# Substitutions in a nanobody directed at an XkdF domain protein

The nanobody covers a helix near the C-terminus of a Bacteroidota phage-like element PBSX protein XkdF domain-containing protein, along with the acidic loop preceding it. All structures and binding effects described here come from computational prediction, not from experiment.

Target sequence: MKLPVIELKINELEDSYVSAISIVNSPATESDFLSFSQVQNFAVNDEKFELLGYAMQADKPIFRTSPSGNYYAVFSKDTIRKIAQVFAQKGLFNQTNIEHSAIPADSFVFQSYLVDVDKGINAPKGLPNLDGGWIVGVKVCNPEIWQEIKKGNIKGFSVEGVFGLFPTNQLSDGKSDIEDLDLQKAIKEFNAALEKVNKIKG

Starting nanobody, numbered sequentially along the chain: EVQLVESGGGLVQPGRSLTLSCAASGFTVANYPMGWYRQAPGKQRELVAAIARRRSDAADSVKGRFTISRDNAKNSIYLQMNSLRPEDTALYYCAARDRARSTLYWGQGTQVTVSS

Folding the sequences together gives this model.
Amino acid sequence: MKLPVIELKINELEDSYVSAISIVNSPATESDFLSFSQVQNFAVNDEKFELLGYAMQADKPIFRTSPSGNYYAVFSKDTIRKIAQVFAQKGLFNQTNIEHSAIPADSFVFQSYLVDVDKGINAPKGLPNLDGGWIVGVKVCNPEIWQEIKKGNIKGFSVEGVFGLFPTNQLSDGKSDIEDLDLQKAIKEFNAALEKVNKIKG
Amino acid sequence: EVQLVESGGGLVQPGRSLTLSCAASGFTVANYPMGWYRQAPGKQRELVAAIARRRSDAADSVKGRFTISRDNAKNSIYLQMNSLRPEDTALYYCAARDRARSTLYWGQGTQVTVSS
């Protein structure tokens, strides 16, 4: 079933940014983050209580429910880059919680980078290498949260923030490349505008 | 106030190249689908190239010869026109699609004349 695609962006006219990283059991991304207690024997120190994974993935449709219907949300590479820069500029590395709740996660971000395959800036070993994605490393200070991660109850990161909603008028089954679909839609919109201009002439 | 100002047009010989520029103000070009149109004398206006995010394409009639690009630092878009032909003679317009208001913004156009 195809659903509407809505692009999420930083809205320059509003106070729009990612305000927190949430540690969740149902991450917005399909990839699990790496748990250093569960990783293979040459990359991990269990004593460190560190998580490494995607906070955001570029151009990946994210299923969302709203009172007006279901849709897929997407973030572009350029938007993710701005988000990560603003997050660092605002010093939000201590802003973490559990399941998008008011409960602080007693953790902090200490690694933050964007995957840039052309420059050899890759995803961590064991994660898919998704260009333009935002990788965060998180130190977990709360032993109870760490136990939930070890049990497999917490599987990834999600972000909290205020974003502009930009309908694309495109439909997706959640598997298509959204940048190409957005270009196709733009071409249709530009051609449709010509009907008004050319109808006036003739 | 949204403004689009085209420049770089002129008289050029067939086979030569020309770069058109479009400076935008009142909005950030990176956030909007952008395009180039043209209108030759006695002809209907047509889309020649479009860009959205990091994907672009040109109309079949100019594919392989014209390339649209964007410079976010200068808040501008460009049309690189190579291997120009007399039939490329037209007034060239920059456009931006504002999906939130369901409208299109146009510039005033820049004239390109390809003649011996």
């Amino acid at each position: 079933m195809k659903l509407p695609v809505i692009e999420l962006k930083i809205n320059e006219l509003e106070d729009s940014y990612v305000s927190a990283i949430s540690i969740v059991n149902s991450p917005a991304t399909e990839s699990d983050f790496l748990s250093f207690s569960q990783v293979q024997n040459f990359a991990v120190n269990d004593e460190k209580f560190e998580l490494l994974g995607y906070a955001m993935q570029a151009d990946k449709p994210i299923f969302r429910t709203s009172p007006s219907g279901n849709y897929y949300a997407v973030f572009s590479k350029d938007t993710i880059r701005k988000i990560a820069q603003v997050f660092a500029q605002k010093g939000l590395f201590n802003q973490t919680n559990i399941e998008h709740s008011a409960i602080p996660a007693d953790s902090f971000v200490f690694q933050s980078y964007l995957v840039d395959v052309d420059k050899g800036i890759n995803a961590p070993k064991g994660l898919p290498n998704l260009d333009g994605g935002w990788i965060v490393g998180v130190k977990v200070c709360n032993p109870e949260i760490w136990q939930e991660i070890k049990k497999g109850n917490i599987k990834g990161f999600s972000v909290e923030g205020v974003f502009g909603l930009f309908p694309t008028n495109q439909l997706s089954d959640g598997k298509s490349d959204i940048e190409d679909l957005d270009l196709q839609k733009a071409i249709k919109e530009f051609n449709a505008a010509l009907e008004k201009v050319n109808k006036i002439k003739g | 106030e949204v403004q689009l100002v085209e420049s770089g047009g002129g008289l050029v010989q067939p086979g030569r190249s020309l770069t058109l520029s479009c400076a935008a103000s009142g909005f950030t070009v990176a956030n909007y689908p952008m395009g180039w149109y043209r209108q030759a004398p006695g002809k209907q206006r047509e889309l020649v190239a479009a860009i959205a995010r990091r994907r672009s394409d040109a109309a079949d009639s100019v594919k392989g010869r014209f390339t649209i690009s964007r410079d976010n630092a200068k808040n501008s878009i460009y049309l690189q026109m190579n291997s120009l032909r007399p039939e490329d003679t037209a007034l060239y317009y920059c456009a931006a699609r504002d999906r939130a208001r369901s409208t299109l913004y146009w510039g005033q156009g820049t004239q390109v004349t390809v003649s011996s």

Binder framework residues Tyr37, Arg45, Leu47 and Trp106 cover the helix's hydrophobic face, formed by target Ile187, Phe190, Leu194 and Val197. Among the binder's complementarity-determining regions (CDRs), CDR1 rests Pro33 against the helix, CDR2 directs Arg53, Arg54 and Arg55 toward the acidic loop, and CDR3 pairs Arg97 and Arg99 with target Glu189.

## Isoleucine for Thr28, glycine for Asn31

Binding-wise, the variant with isoleucine in place of Thr28 and glycine in place of Asn31 is predicted to be essentially unchanged. The pose shifts, but neither CDR1 position holds a stable target contact before or after. The starting design remains the running best.

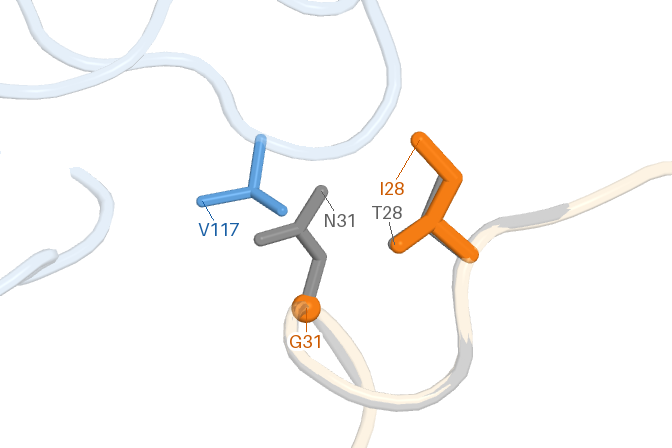
Binder Ile28 and Gly31 with target Val117, showing old side chains in gray, new ones in orange and the target in blue. Each close-up shows one of several predicted models, with close polar atoms joined by dashes; the text follows the consensus of the predictions, so the two can differ.

## Aspartate for Asn31, arginine for Ser56

In terms of predicted binding, aspartate in place of Asn31 with arginine in place of Ser56 is neither a gain nor a loss. Position 31 stays unengaged, and the arginine, like the serine, only grazes target Leu183, so neither new charge finds a partner.

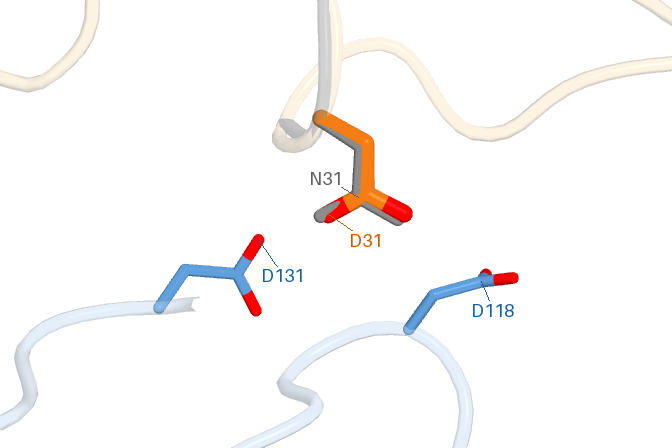
Binder Asp31 in place of asparagine, with target Asp118 and Asp131.

## Tyrosine for Met34, arginine for Gly35, phenylalanine for Ala50

With tyrosine in place of Met34, arginine in place of Gly35 and phenylalanine in place of Ala50, computed affinity slips. Ala50 originally lies against target Phe190, which the other two positions brush. The variant cannot be placed reliably, possibly because larger side chains crowd the space this ring needs.

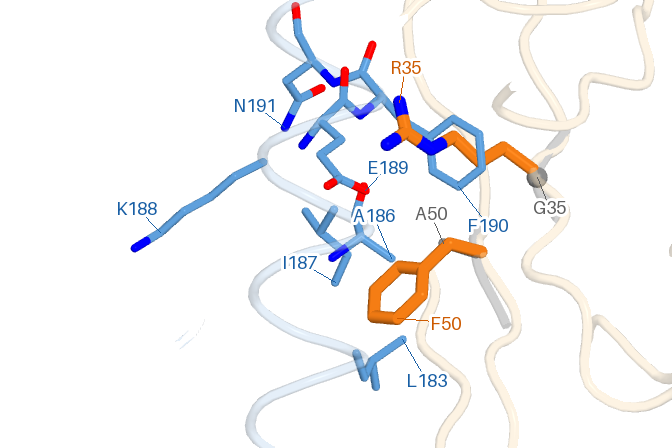
Binder Phe50 and Arg35, laid onto the earlier pose, with target Ile187 and Phe190.

## Leucine for Pro33, tyrosine for Arg54

The model suggests that leucine in place of Pro33 and tyrosine in place of Arg54 leave affinity lower than before. The proline fits against target Ala186 and Phe190, and the arginine forms a salt bridge with target Glu179. Losing either could matter, but the variant has no dependable pose to inspect.

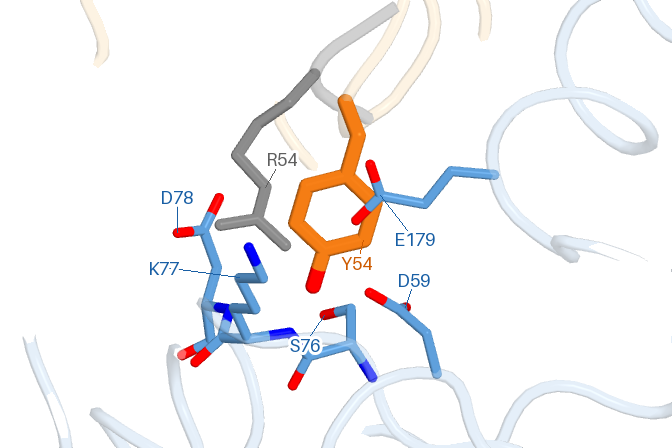
Binder Tyr54, laid onto the earlier pose, with target Asp59, Lys77 and Glu179.

## Arginine for Thr28, aspartate for Asn31

Introducing arginine in place of Thr28 and aspartate in place of Asn31 is expected to leave binding intact. Although the binder moves, neither position gains a lasting contact, and neither has one to lose.

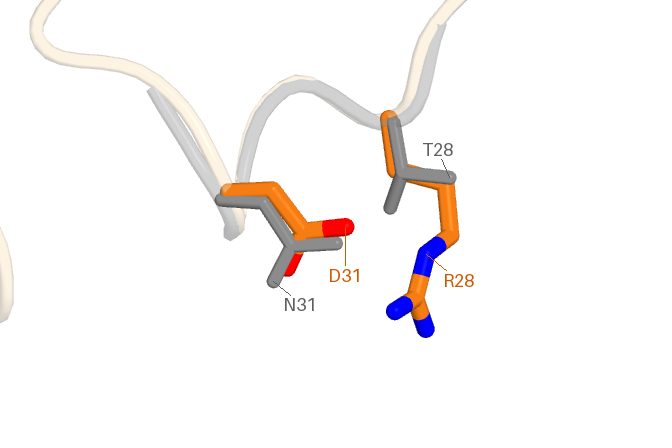
Binder Arg28 and Asp31, with no target residue near enough to draw.

## Lysine for Arg54, asparagine for Arg55

Binding-wise, the variant with lysine in place of Arg54 and asparagine in place of Arg55 is predicted to be improved. Both arginines pair with target Glu179, and Arg55 also with Asp177. In the shifted pose, Lys54 instead bridges to target Asp118 and Asp131, despite the like charge of target Lys77 nearby. Asn55 touches target Leu130 and Leu183 and hydrogen-bonds to the Asp131 backbone.

Binder Ser56 gains a backbone hydrogen bond with target Asn129, while binder Asp57 and Lys63 meet target Pro128 and Gly126, respectively. This broader footprint plausibly explains the gain, and both substitutions are carried forward as the running best.

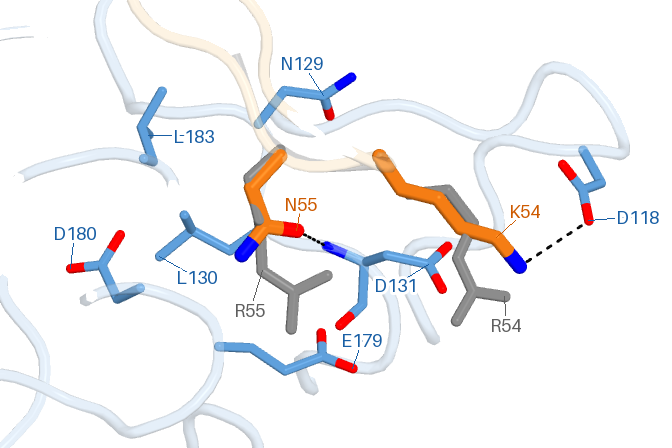
Binder Lys54 and Asn55 with target Asp118, Leu130, Asp131, Glu179 and Leu183.

## Glycine for Arg53, arginine for Asn55, aspartate for Ser102

In terms of modelled binding, glycine in place of Arg53, arginine in place of Asn55 and aspartate in place of Ser102 are a step backward from the running best. Position 53 loses its salt bridge to target Glu179, Arg55 leaves target Leu130 and Asp131 for Glu179, and position 102 remains unengaged. As the pose changes, the bonds to target Asp118 and Asn129 also disappear.

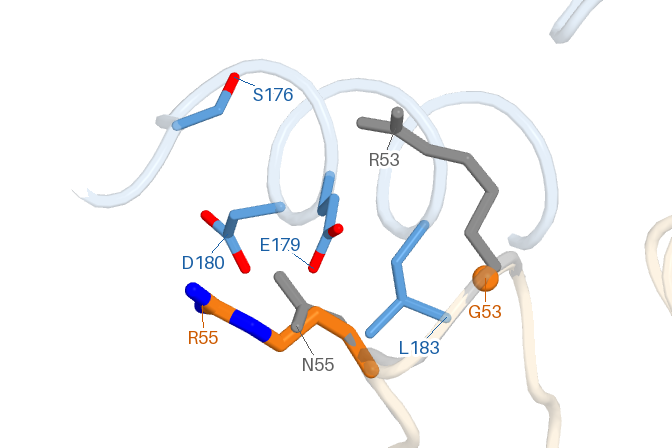
Binder Gly53 and Arg55 with target Glu179, Asp180 and Leu183.

## Valine for Ala52, arginine for Lys54 and Asn55

With valine in place of Ala52 and arginine in place of both Lys54 and Asn55, predicted affinity falls sharply. The arginines return to the acidic loop, and contacts with target Gly126, Pro128 and Asn129 vanish. Valine touches target Asp182 and Leu183 as alanine does, yet the drop exceeds the gain being undone, suggesting that its branched side chain adds a cost.

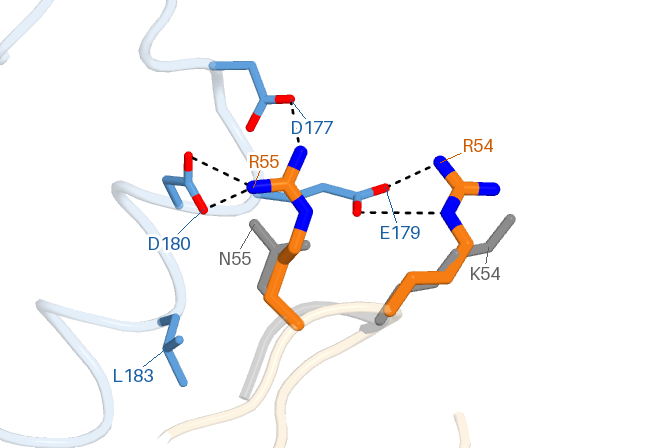
Binder Arg54 and Arg55 with target Asp177, Glu179 and Asp180.

## Tryptophan for Arg97 and Arg99

The model suggests that tryptophan in place of both Arg97 and Arg99 leaves affinity far lower than before. Both arginines form salt bridges with target Glu189, and Arg99 another with target Asp182. No trustworthy pose emerges, perhaps because bulky, neutral rings cannot replace this charge pairing.

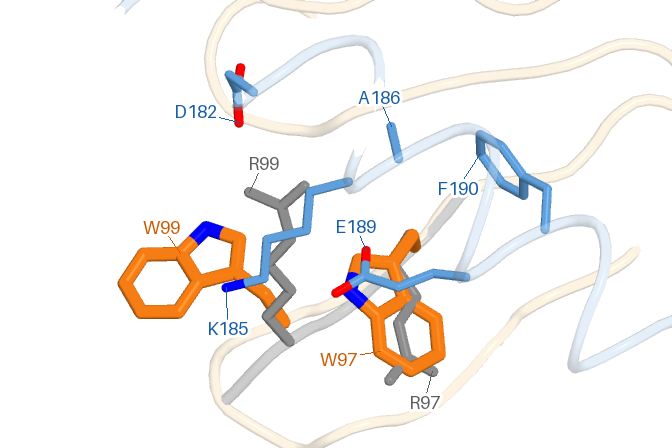
Binder Trp97 and Trp99, laid onto the earlier pose, with target Asp182, Glu189 and Phe190.

## Histidine for Arg53, asparagine for Lys54, tyrosine for Arg99

Introducing histidine in place of Arg53, asparagine in place of Lys54 and tyrosine in place of Arg99 is expected to lower binding greatly. Each original residue forms salt bridges, together reaching target Asp118, Asp131, Glu179, Asp182 and Glu189. The variant's placement is uncertain, but removing so much positive charge opposite an acidic surface is a likely cause.

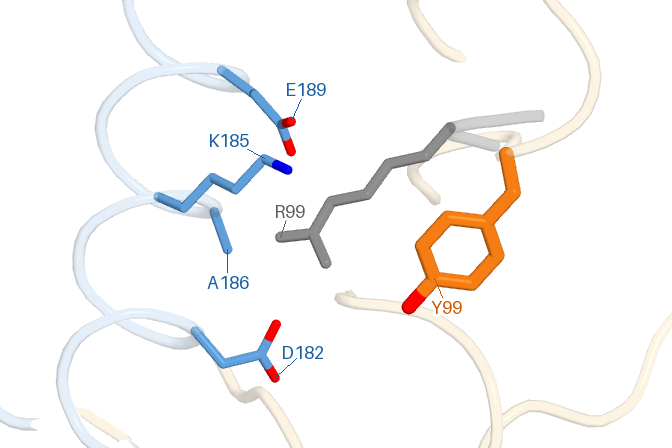
Binder Tyr99, laid onto the earlier pose, with target Asp182, Lys185 and Glu189.

## Valine for Ala52, arginine for Asn55

Binding-wise, the variant with valine in place of Ala52 and arginine in place of Asn55 is predicted to be severely impaired. Both original residues touch target Leu183, where added bulk may fit poorly, although there is no reliable pose to confirm it. Retaining binder Lys54 does not rescue this pair.

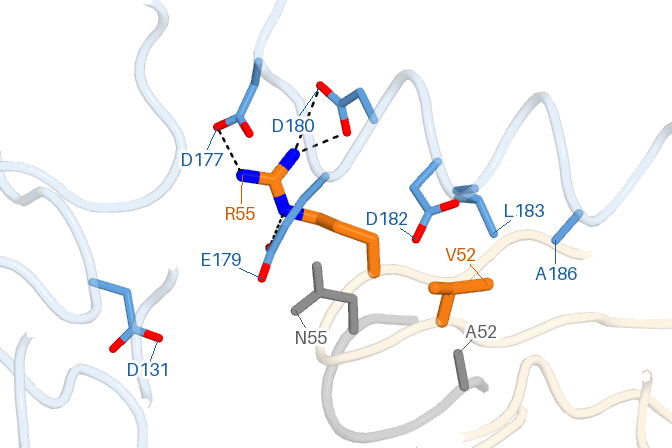
Binder Val52 and Arg55 with target Glu179, Asp182 and Leu183.

## Arginine for Lys54 and Asn55, tryptophan for Arg97

In terms of computed binding, arginine in place of both Lys54 and Asn55, with tryptophan in place of Arg97, is a step backward. CDR2 again abandons the region around target Asn129 for the acidic loop. Trp97 trades a salt bridge to target Glu189 for a hydrogen bond and lies against Phe190 and Ala193. The CDR2 reversal alone could account for the decline.

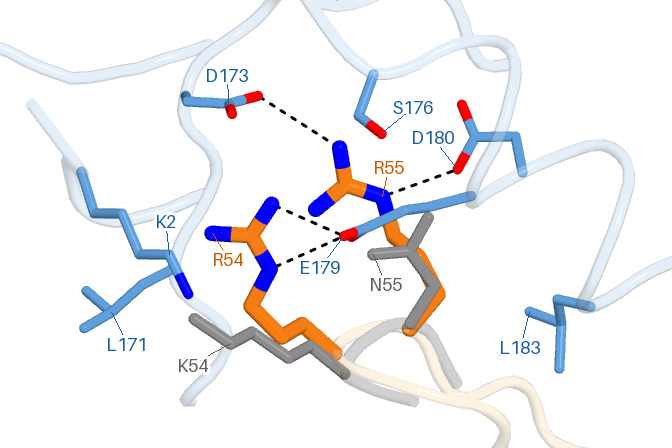
Binder Arg54 and Arg55 with target Glu179, Asp180 and Leu183.

## Arginine for Ala52, tyrosine for Arg53

With arginine in place of Ala52 and tyrosine in place of Arg53, modelled affinity slips. Arg52 gains a salt bridge to target Asp182, while Tyr53 touches target Pro128 and Glu179 without the former charge pairing. The accompanying shift separates binder Lys54 from target Asp118 and binder Asn55 from target Leu130, losses that may outweigh the new contacts.

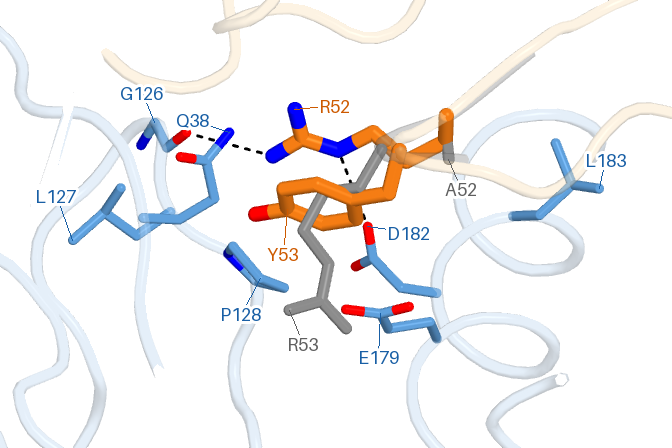
Binder Arg52 and Tyr53 with target Pro128, Glu179 and Asp182.

## Glycine for Arg53, arginine for Asn55

The model suggests that glycine in place of Arg53 and arginine in place of Asn55 leave affinity lower than before. Glycine scarcely reaches target Glu179, Arg55 settles against Glu179 and Leu183, and the bonds to target Asp118 and Asn129 are lost. The similar result with binder Asp102 included implies that the aspartate matters little.

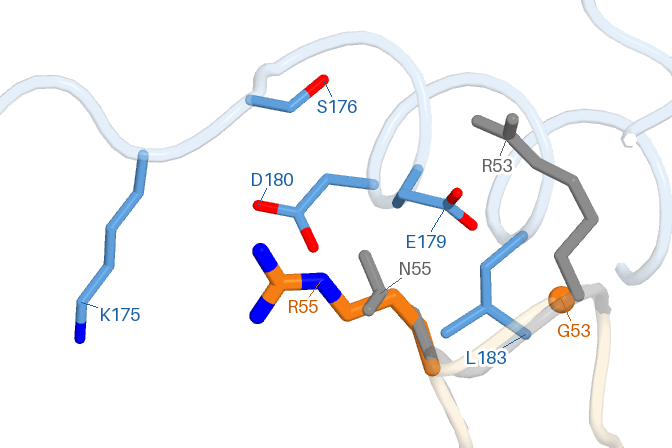
Binder Gly53 and Arg55 with target Ser176, Glu179 and Leu183.

## Lysine for Ala30, glycine for Arg53, serine for Ala58

Introducing lysine in place of Ala30, glycine in place of Arg53 and serine in place of Ala58 is expected to raise binding greatly. Where Ala30 has no stable contact, Lys30 forms salt bridges with target Asp118 and Asp131, though close to target Lys77. Gly53 gives up target Glu179 and just brushes Val117 and Leu181, while position 58 stays unengaged.

In the new pose, binder Lys54 releases target Asp118 and Asp131. Binder Asn31 now meets target Ile178 and hydrogen-bonds to target Lys77 and the Glu179 backbone. Lysine may anchor CDR1 while glycine makes room, but their contributions are not separated. All three substitutions are carried forward.

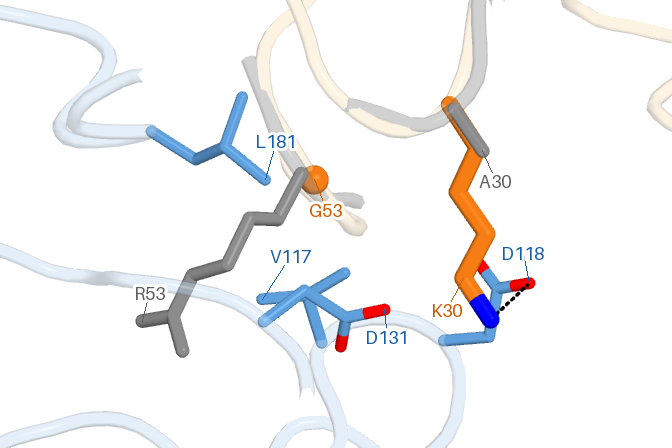
Binder Lys30 and Gly53 with target Val117, Asp118, Asp131 and Leu181.

## The design with Lys30, Gly53, Lys54, Asn55 and Ser58

The best design overall combines these five substitutions and is predicted to bind far better than the starting nanobody, with a confidently modelled interface.

Final sequence: EVQLVESGGGLVQPGRSLTLSCAASGFTVKNYPMGWYRQAPGKQRELVAAIAGKNSDSADSVKGRFTISRDNAKNSIYLQMNSLRPEDTALYYCAARDRARSTLYWGQGTQVTVSS

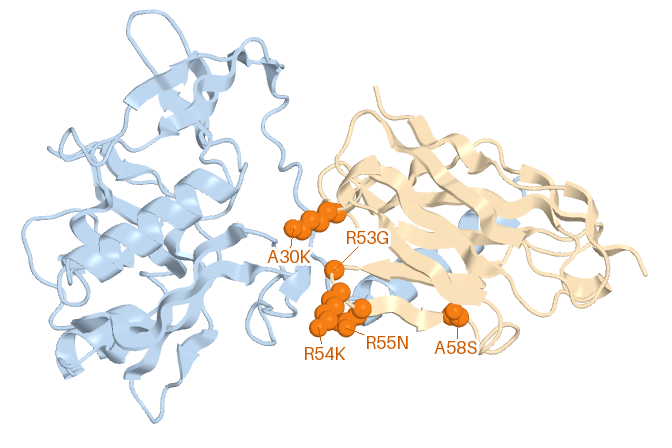
The final complex, with the target pale blue, the binder pale orange and substituted side chains as orange spheres.

The predictions favor a hydrophobic seat for target Phe190, built from binder Pro33, Tyr37, Leu47, Ala50 and Leu104, with positive charges facing the surrounding acids. Binder Arg97 and Arg99 pair with target Glu189, Arg99 also with Glu179, and binder Arg101 with target Asp173 and Asp177. Both gains put a lysine beside target Asp118 and Asp131, finally from position 30, with binder Arg70 and Asn72 also engaging Asp118 and binder Asn31 and Tyr32 hydrogen-bonding along the acidic loop's backbone.

In CDR2, the predictions favor compact residues: alanine at 52, asparagine at 55 and, alongside Lys30, glycine at 53. They disfavor combinations that enlarge position 52, restore arginine at 55, crowd target Phe190 or replace binder Arg99 with an aromatic residue. On this acidic surface, where a positive charge sits appears to matter more than how many the binder carries.